# Side chains at a nanobody interface with an IPExxxVDY family protein

The target is an IPExxxVDY family protein from Bacteroidota.

Target sequence: MQVPTDDIDFMLTLNPHGWSTCLVFVQGKVYELYITHVFGDPYYDFIHALELLMTGQNSVSFFWYDEPGGNQIEIVRLSSEKHKAFVRIQGFSESFGDEIKNLEELVSFEINVNALLTIAYLQLRKTFLLLKVRSFAKERDSIFPFAKFVEFEKLISKQLNL

Starting nanobody, numbered sequentially: QVQLVESGGGLVQAGGSLRLSCAASGFTFSINAMAWFRRAPGKEREFVAAIHVRDGRTFYTDSVKGRFTISRDHAKNTVSLQMNSLRPEDTAVYYCAAILRPEFGPPPKFYWGQGTRVTVSA

Co-folded model of the target and the binder:
């Protein structure tokens, strides 16, 4: 089964009032992820997963909740080509009940790990810098994990030889 | 093995106060957030308040802001909801929920308590 391996990008935006949006671009198609900060810690979890990937784990996953439902994001290094990873995003609709049912793949693709890390870093750094602007920080200022990002920046700078 | 046990519900007159508590056991401290939801008669369950384990951030639905306070006791692994200035529309069964970090256990789900009834009379 073939999966897309190029024309991959994403944009992560911190929105007011405890929300974020991620737009994932795969071969000219766009997939929207709505992310609440109420039920999870989505930026922290994203950064943490990337840190695990950079420091030796071959498989990581995390969740970005919506209201209701959400998406599971899995990132798995290819066993034959560890500089590449398979990314799978699966949506779920949770009724605030017992268990997640009906996981459905939204999109999957292969990407060079350093390309993934580069896009992620630029999106996170964009938000980090924008939060220094008072008008942007208003209604957003308590959500971004500044200390976690600073640690991440040190690690990713080494990984990407910046 | 995972248990959430709510307490503190009861009957109270409008303008009064109640404090709900939720004791969590059987967790390995991989909880991302603790939350309160409520279900009024004939209505769907709705979010009330949440507190995050990592940094103590809190969130409230608009109708309870300024009246309800969520708090967590790290040592006892309990979460509480102080409900002040209660109104008849706050009448509901209140549920404690735990939200696990993604790296532990099955796909994400909320773990729920049995609920505690709050009745606010006019």
């Amino acid at each position: 089964m073939q999966v897309p391996t190029d024309d991959i990008d994403f944009m992560l935006t911190l929105n007011p009032h405890g929300w974020s949006t991620c737009l994932v671009f795969v071969q000219g198609k766009v997939y929207e992820l709505y992310i609440t900060h109420v039920f999870g810690d989505p930026y922290y979890d994203f950064i943490h997963a990337l840190e695990l990937l950079m420091t030796g784990q071959n498989s990581v996953s995390f969740f970005w909740y919506d209201e209701p439902g959400g998406n599971q994001i899995e990132i798995v290094r290819l066993s034959s080509e560890k500089h590449k990873a398979f990314v799978r995003i699966q949506g779920f609709s949770e009724s605030f009940g017992d268990e997640i049912k009906n996981l459905e793949e939204l999109v999957s693709f292969e990407i060079n790990v350093n390309a993934l890390l580069t896009i992620a870093y630029l999106q996170l750094r964009k938000t980090f810098l924008l939060l220094k602007v008072r008008s942007f920080a208003k209604e957003r200022d308590s959500i971004f994990p500044f200390a976690k990002f600073v640690e991440f920046e040190k690690l990713i700078s080494k990984q990407l030889n910046l | 093995q995972v248990q959430l046990v709510e307490s503190g519900g009861g009957l109270v007159q409008a303008g009064g106060s109640l404090r709900l508590s939720c004791a969590a056991s059987g967790f390995t401290f991989s909880i991302n957030a603790m939350a309160w939801f409520r279900r009024a008669p004939g209505k769907e369950r709705e979010f009330v308040a949440a507190i995050h384990v990592r940094d103590g951030r809190t969130f409230y639905t608009d109708s309870v802001k300024g009246r309800f306070t969520i708090s967590r006791d790290h040592a006892k692994n309990t979460v509480s909801l102080q409900m002040n200035s209660l109104r008849p529309e706050d009448t509901a069964v209140y549920y404690c929920a735990a939200i696990l970090r993604p790296e532990f256990g099955p796909p994400p789900k909320f773990y729920w308590g049995q609920g505690t009834r709050v009745t606010v009379s006019a």

All structures, and all verdicts on how a mutation affects binding, are computed rather than measured.

## CDR3 around target Phe39

Round 1 makes P108L, and the model expects improved binding. Binder Pro108 rests against target Tyr65. Leucine keeps that contact, reaches target Phe39 and Gly40, and adds a backbone hydrogen bond to Tyr65. Its longer nonpolar side chain and freer backbone may both help. This variant becomes the reference, the design on which the next round builds.

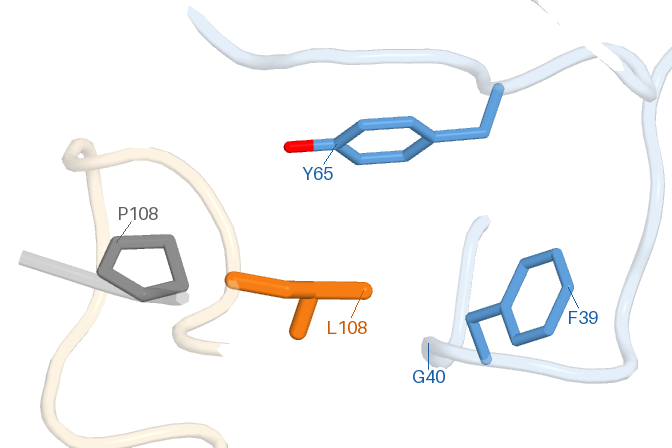
P108L near target Phe39, Gly40 and Tyr65 (blue), with the old side chain (gray) overlaid on the pose of the new one (orange). Throughout, dashed lines are the polar contacts of just the one model drawn; the description keeps to bonds found in a majority of the models.

In round 2, think of F110N as a large predicted downgrade to binding. Binder Phe110 lies against target Phe39, Phe96 and Gly97, whereas the asparagine variant has no reliable placement. A small polar amide probably suits this aromatic patch poorly.

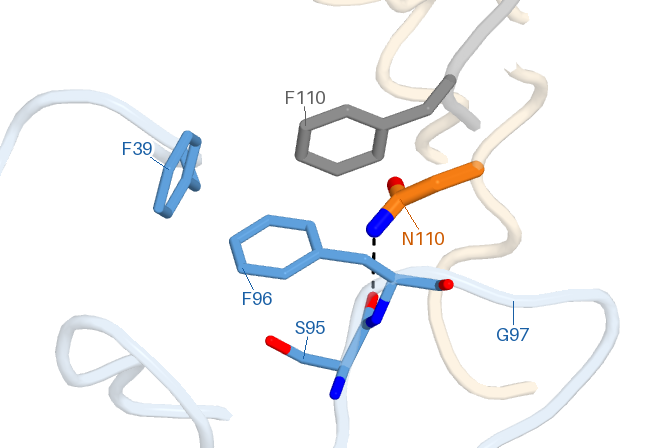
F110N beside target Phe39, Phe96 and Gly97.

## CDR2 near target Val38

If R57Y and F59N are made together, as in round 3, the nanobody is predicted to bind about equally well. Binder Tyr57 gives up arginine's hydrogen bond to target Ser142 but takes over Phe59's contacts with target His17 and Gly18. Binder Asn59 still touches target Val38 and hydrogen-bonds to Glu67. The trades may cancel, and the reference stays.

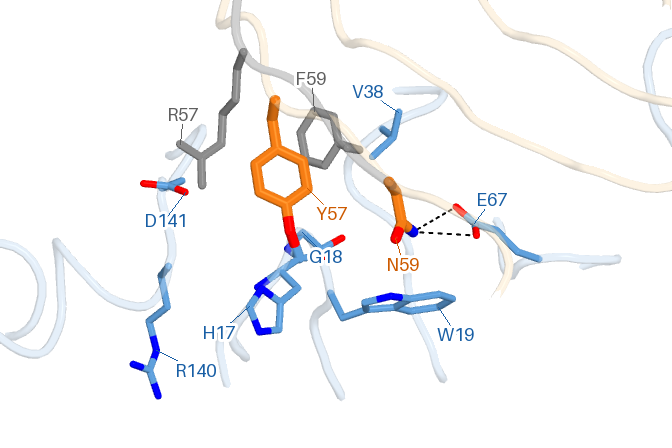
R57Y and F59N with target His17, Gly18, Val38 and Glu67.

Round 4 tests A50F, whose computed effect on binding is unfavorable. Binder Ala50 only grazes target Val38, while phenylalanine presses on both Val38 and Phe39. However, binder Asn32 and His52 lose hydrogen bonds to that stretch of target backbone, suggesting that the ring gains contact at its neighbors' expense.

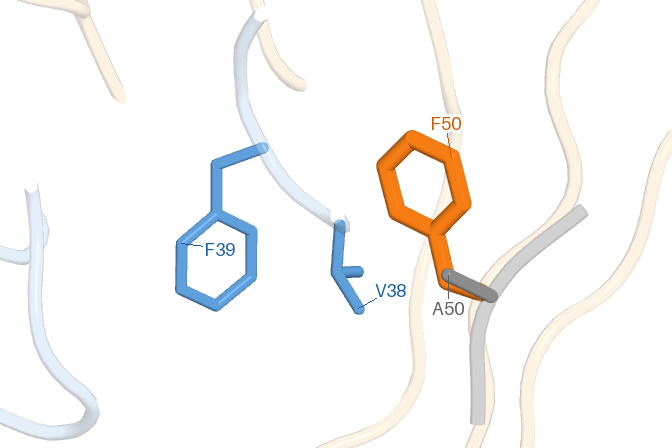
A50F next to target Val38 and Phe39.

## The patch at target Phe39 and Phe96

Round 5 sets F110I against the reference, and its predicted binding is inferior. Isoleucine preserves the contacts with target Phe96 and Gly97 but no longer reaches Phe39. Being hydrophobic is apparently not enough: the side chain seems to need to span both target rings.

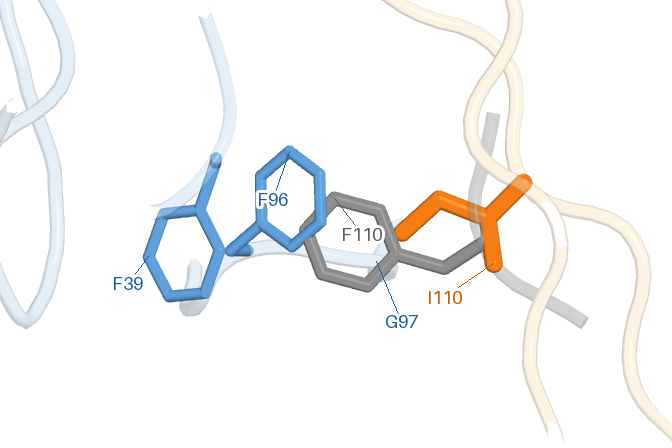
F110I with target Phe39, Phe96 and Gly97.

Given I99L and F110W in round 6, the model expects greatly diminished binding. Binder Ile99 and Phe110 both lean on target Phe39, and the variant yields no trustworthy complex. Altered branching or a bulkier ring could spoil the fit, but their effects cannot be separated.

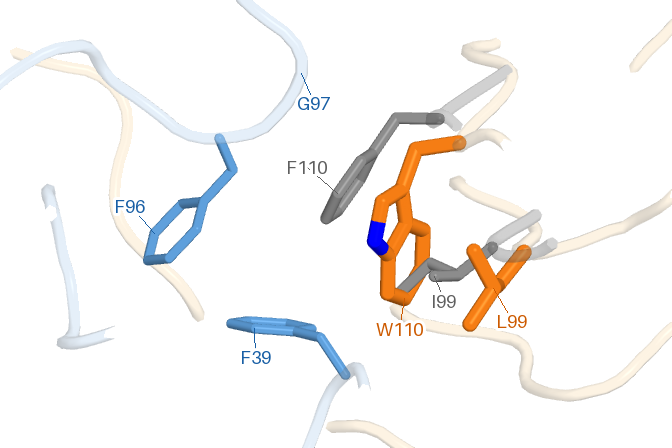
I99L and F110W, overlaid on the reference pose, with target Phe39, Phe96 and Gly97.

Round 7's F110T amounts to a steep downgrade in modelled binding. No dependable pose emerges to inspect, but threonine is short and partly polar, and probably cannot cover target Phe39 and Phe96 as phenylalanine does.

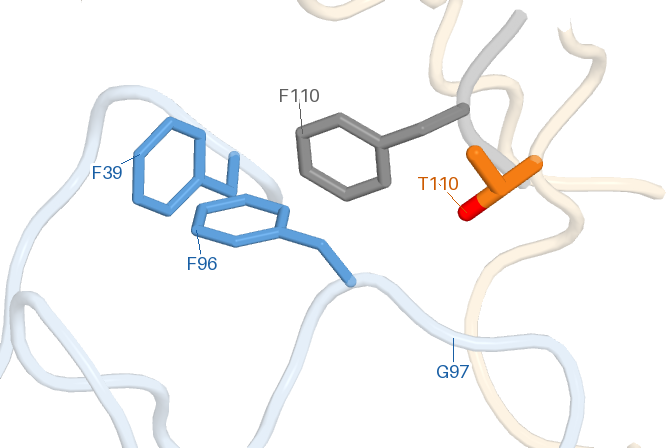
F110T facing target Phe39, Phe96 and Gly97.

With A33M and F110V in round 8, the nanobody is expected to bind far worse. In the reference, binder Ala33 scarcely meets target Val38; the variant cannot be placed with confidence. Valine may fall short of target Phe39 as isoleucine does, though methionine could also contribute.

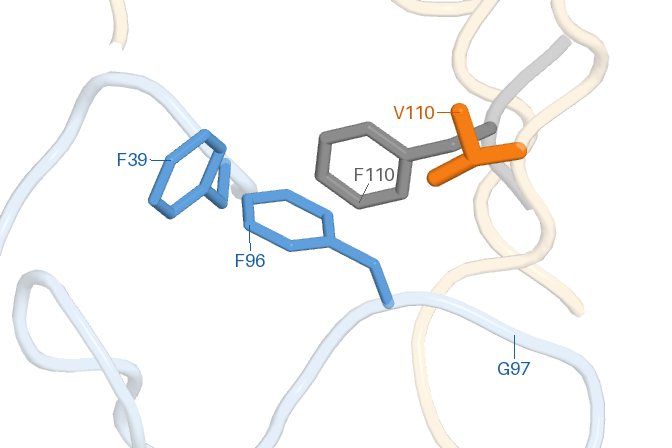
F110V near target Phe39, Phe96 and Gly97.

Round 9 pairs F59H with L108W, and the computed effect on binding is strongly unfavorable. Binder Phe59 covers target His17, Gly18, Val38 and Ile143, while binder Leu108 fits against target Phe39, Gly40 and Tyr65. The new contacts are uncertain, so added polarity at 59 and crowding at 108 remain only possibilities.

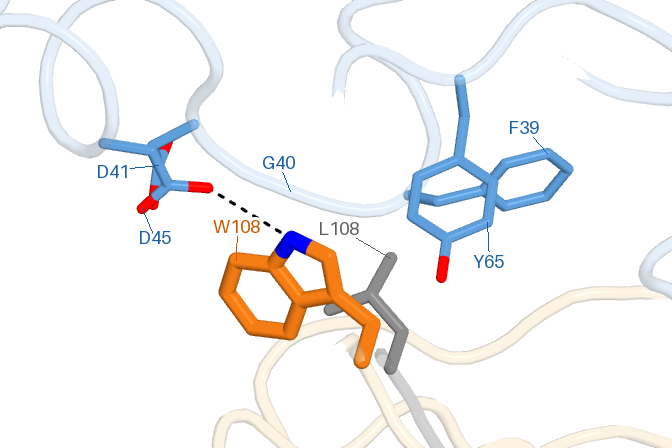
L108W among target Phe39, Gly40, Asp45 and Tyr65.

In round 10, F110Y is compared with the reference, and its predicted binding is far inferior. Tyrosine merely adds a hydroxyl to the ring lying on target Phe39 and Phe96, yet no convincing pose results. The site may lack room or a hydrogen-bond partner for that group.

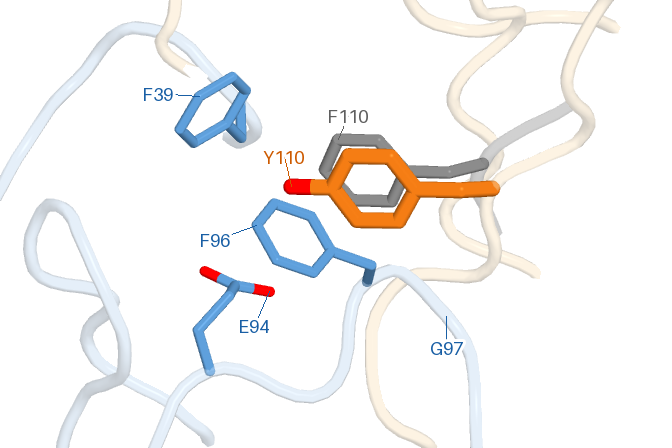
F110Y with target Phe39, Glu94, Phe96 and Gly97.

## The flanks at target His17 and Phe63

Given F59W in round 11, the model expects essentially unaltered binding. Tryptophan retains the contact with target Val38 but drops those with His17, Gly18 and Ile143. Binder Trp112 meanwhile gains a hydrogen bond to the backbone of target Phe96, which may compensate. The reference keeps Phe59.

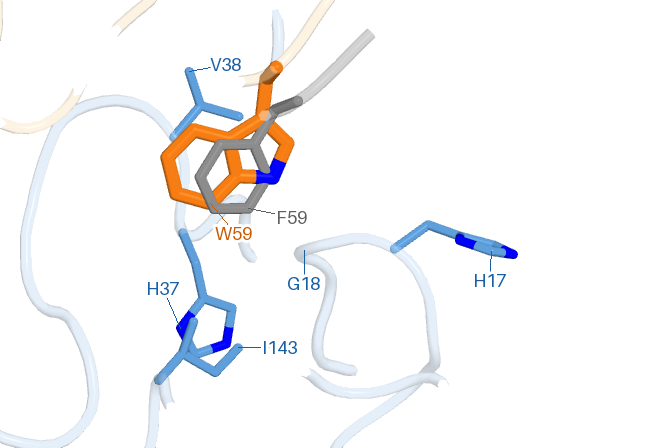
F59W with target His17, Gly18, Val38 and Ile143.

Think of round 12's P107W as a predicted downgrade to binding. Binder Pro107 sits against target Phe63 and Ile100. Tryptophan keeps Phe63 but exchanges Ile100 for target Asp98, hydrogen-bonding to its backbone. Binder Phe104 also leaves target Leu52, so proline may help hold CDR3 in shape.

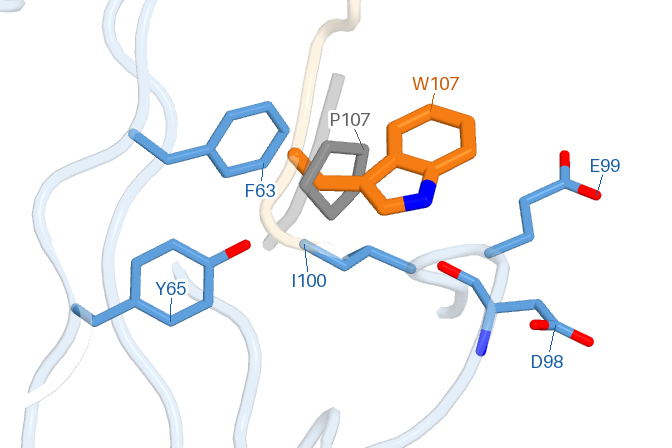
P107W near target Phe63, Asp98 and Ile100.

## CDR1 and CDR2 along the target's Phe39 loop

If A33V is made, as in round 13, the nanobody is predicted to bind far better. Where alanine only brushes target Val38, valine settles against Phe39. A compact branched side chain plausibly fills a gap beside that ring, outweighing the loss of binder Asn32's hydrogen bond to its backbone. A33V joins P108L in the reference.

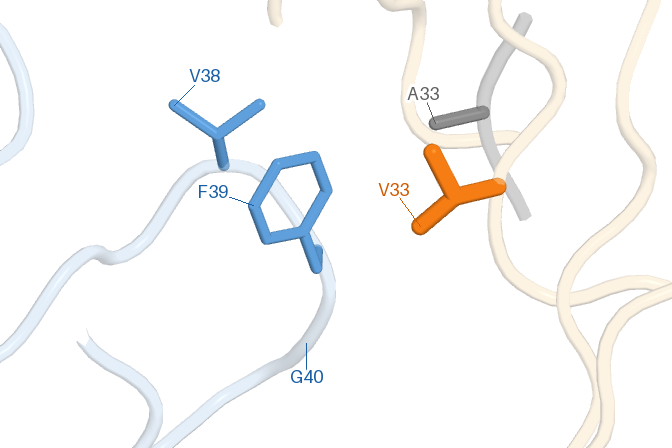
A33V beside target Val38, Phe39 and Gly40.

Round 14 combines H52Y and I99F, with a strongly unfavorable computed effect on binding. Binder His52 hydrogen-bonds to the backbone of target His37 and Val38, and binder Ile99 touches target Phe39. The model finds no credible arrangement for the variant; either larger ring might crowd this loop.

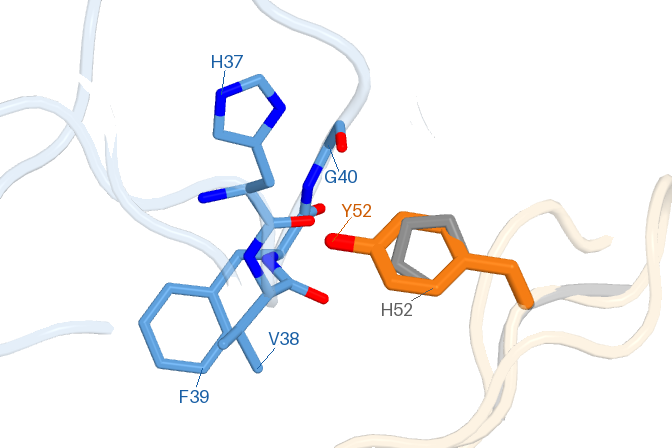
H52Y, overlaid on the reference pose, with target His37 through Gly40.

Round 15 sets A50W plus P106Y against the reference, and predicted binding is far inferior. Unlike alanine, binder Trp50 hydrogen-bonds to the backbone of target His37 and Val38. But binder His52 loses its bond to His37, and binder Phe37 and Phe47 part from target Phe96 and Phe39, respectively. Binder position 106 hardly touches target Phe63 before or after. As with A50F, bulk at 50 is suspect, although this pair does not isolate it.

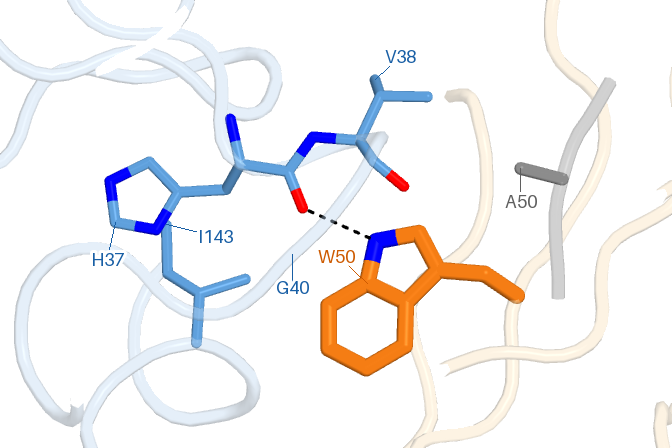
A50W with target His37, Val38, Gly40 and Ile143.

## The surfaces at target Ile143 and Tyr65

Given R57I and P106T in round 16, the model expects improved binding. In the current reference, binder Arg57 forms a salt bridge with target Asp41 and hydrogen bonds to the backbone of Ser142 and Ile143. Isoleucine keeps only the packing against the latter two, while binder Thr106, like proline, skims target Phe63. These contacts do not explain the gain, and neither mutation can claim it alone. Both enter the reference.

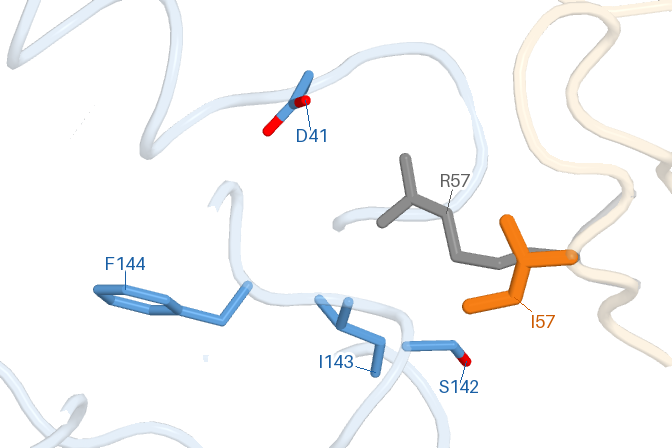
R57I near target Asp41, Ser142 and Ile143.

In round 17, think of L108G as a large predicted downgrade to binding. Glycine loses leucine's contact with target Phe39 and the backbone hydrogen bond to Tyr65, making only glancing contact with target Tyr65 and Phe96. It probably leaves a hole and loosens the loop, so binder Leu108 stays.

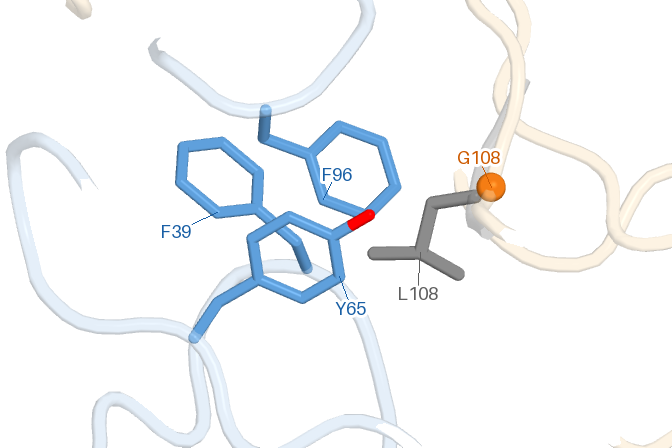
L108G with target Phe39, Tyr65 and Phe96.

## The whole interface

The best design is that of round 16, carrying A33V, R57I, P106T and P108L. Its predicted binding is far better than the start's, and its interface is modelled with confidence.

Final sequence: QVQLVESGGGLVQAGGSLRLSCAASGFTFSINVMAWFRRAPGKEREFVAAIHVRDGITFYTDSVKGRFTISRDHAKNTVSLQMNSLRPEDTAVYYCAAILRPEFGTPLKFYWGQGTRVTVSA

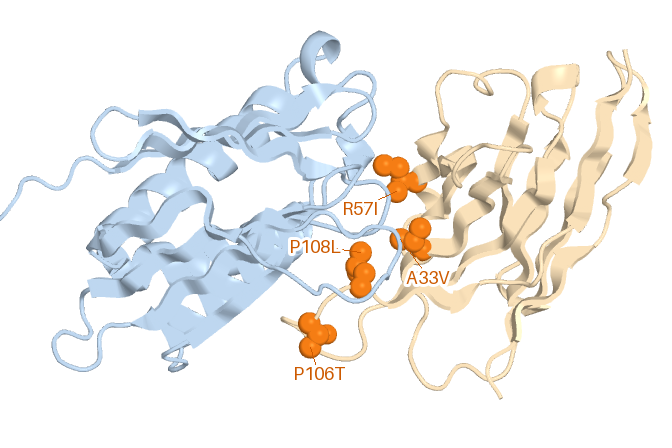
The final complex, with the target pale blue, the binder pale orange and the side chains changed from the start as orange spheres.

The predictions favor a closely fitted hydrophobic enclosure around target Phe39, built from binder Val33, Phe37, Phe47, Ile99, Leu108 and Phe110. They prefer compact valine at 33, leucine at 108 to reach target Phe39 and Tyr65, and phenylalanine at 110 to span target Phe39 and Phe96.

Around this core, the favored binder keeps Ala50 small, Pro107 in CDR3, His52 bonded to the target backbone and Arg101 paired with target Asp45. Binder positions 57 and 59 appear more tolerant, with Ile57 favored in combination with Thr106.

The predictions argue against bulky rings at 50 or 107, glycine at 108, and every tested replacement of Phe110. A new contact is of doubtful value if it displaces those already holding the target's loops.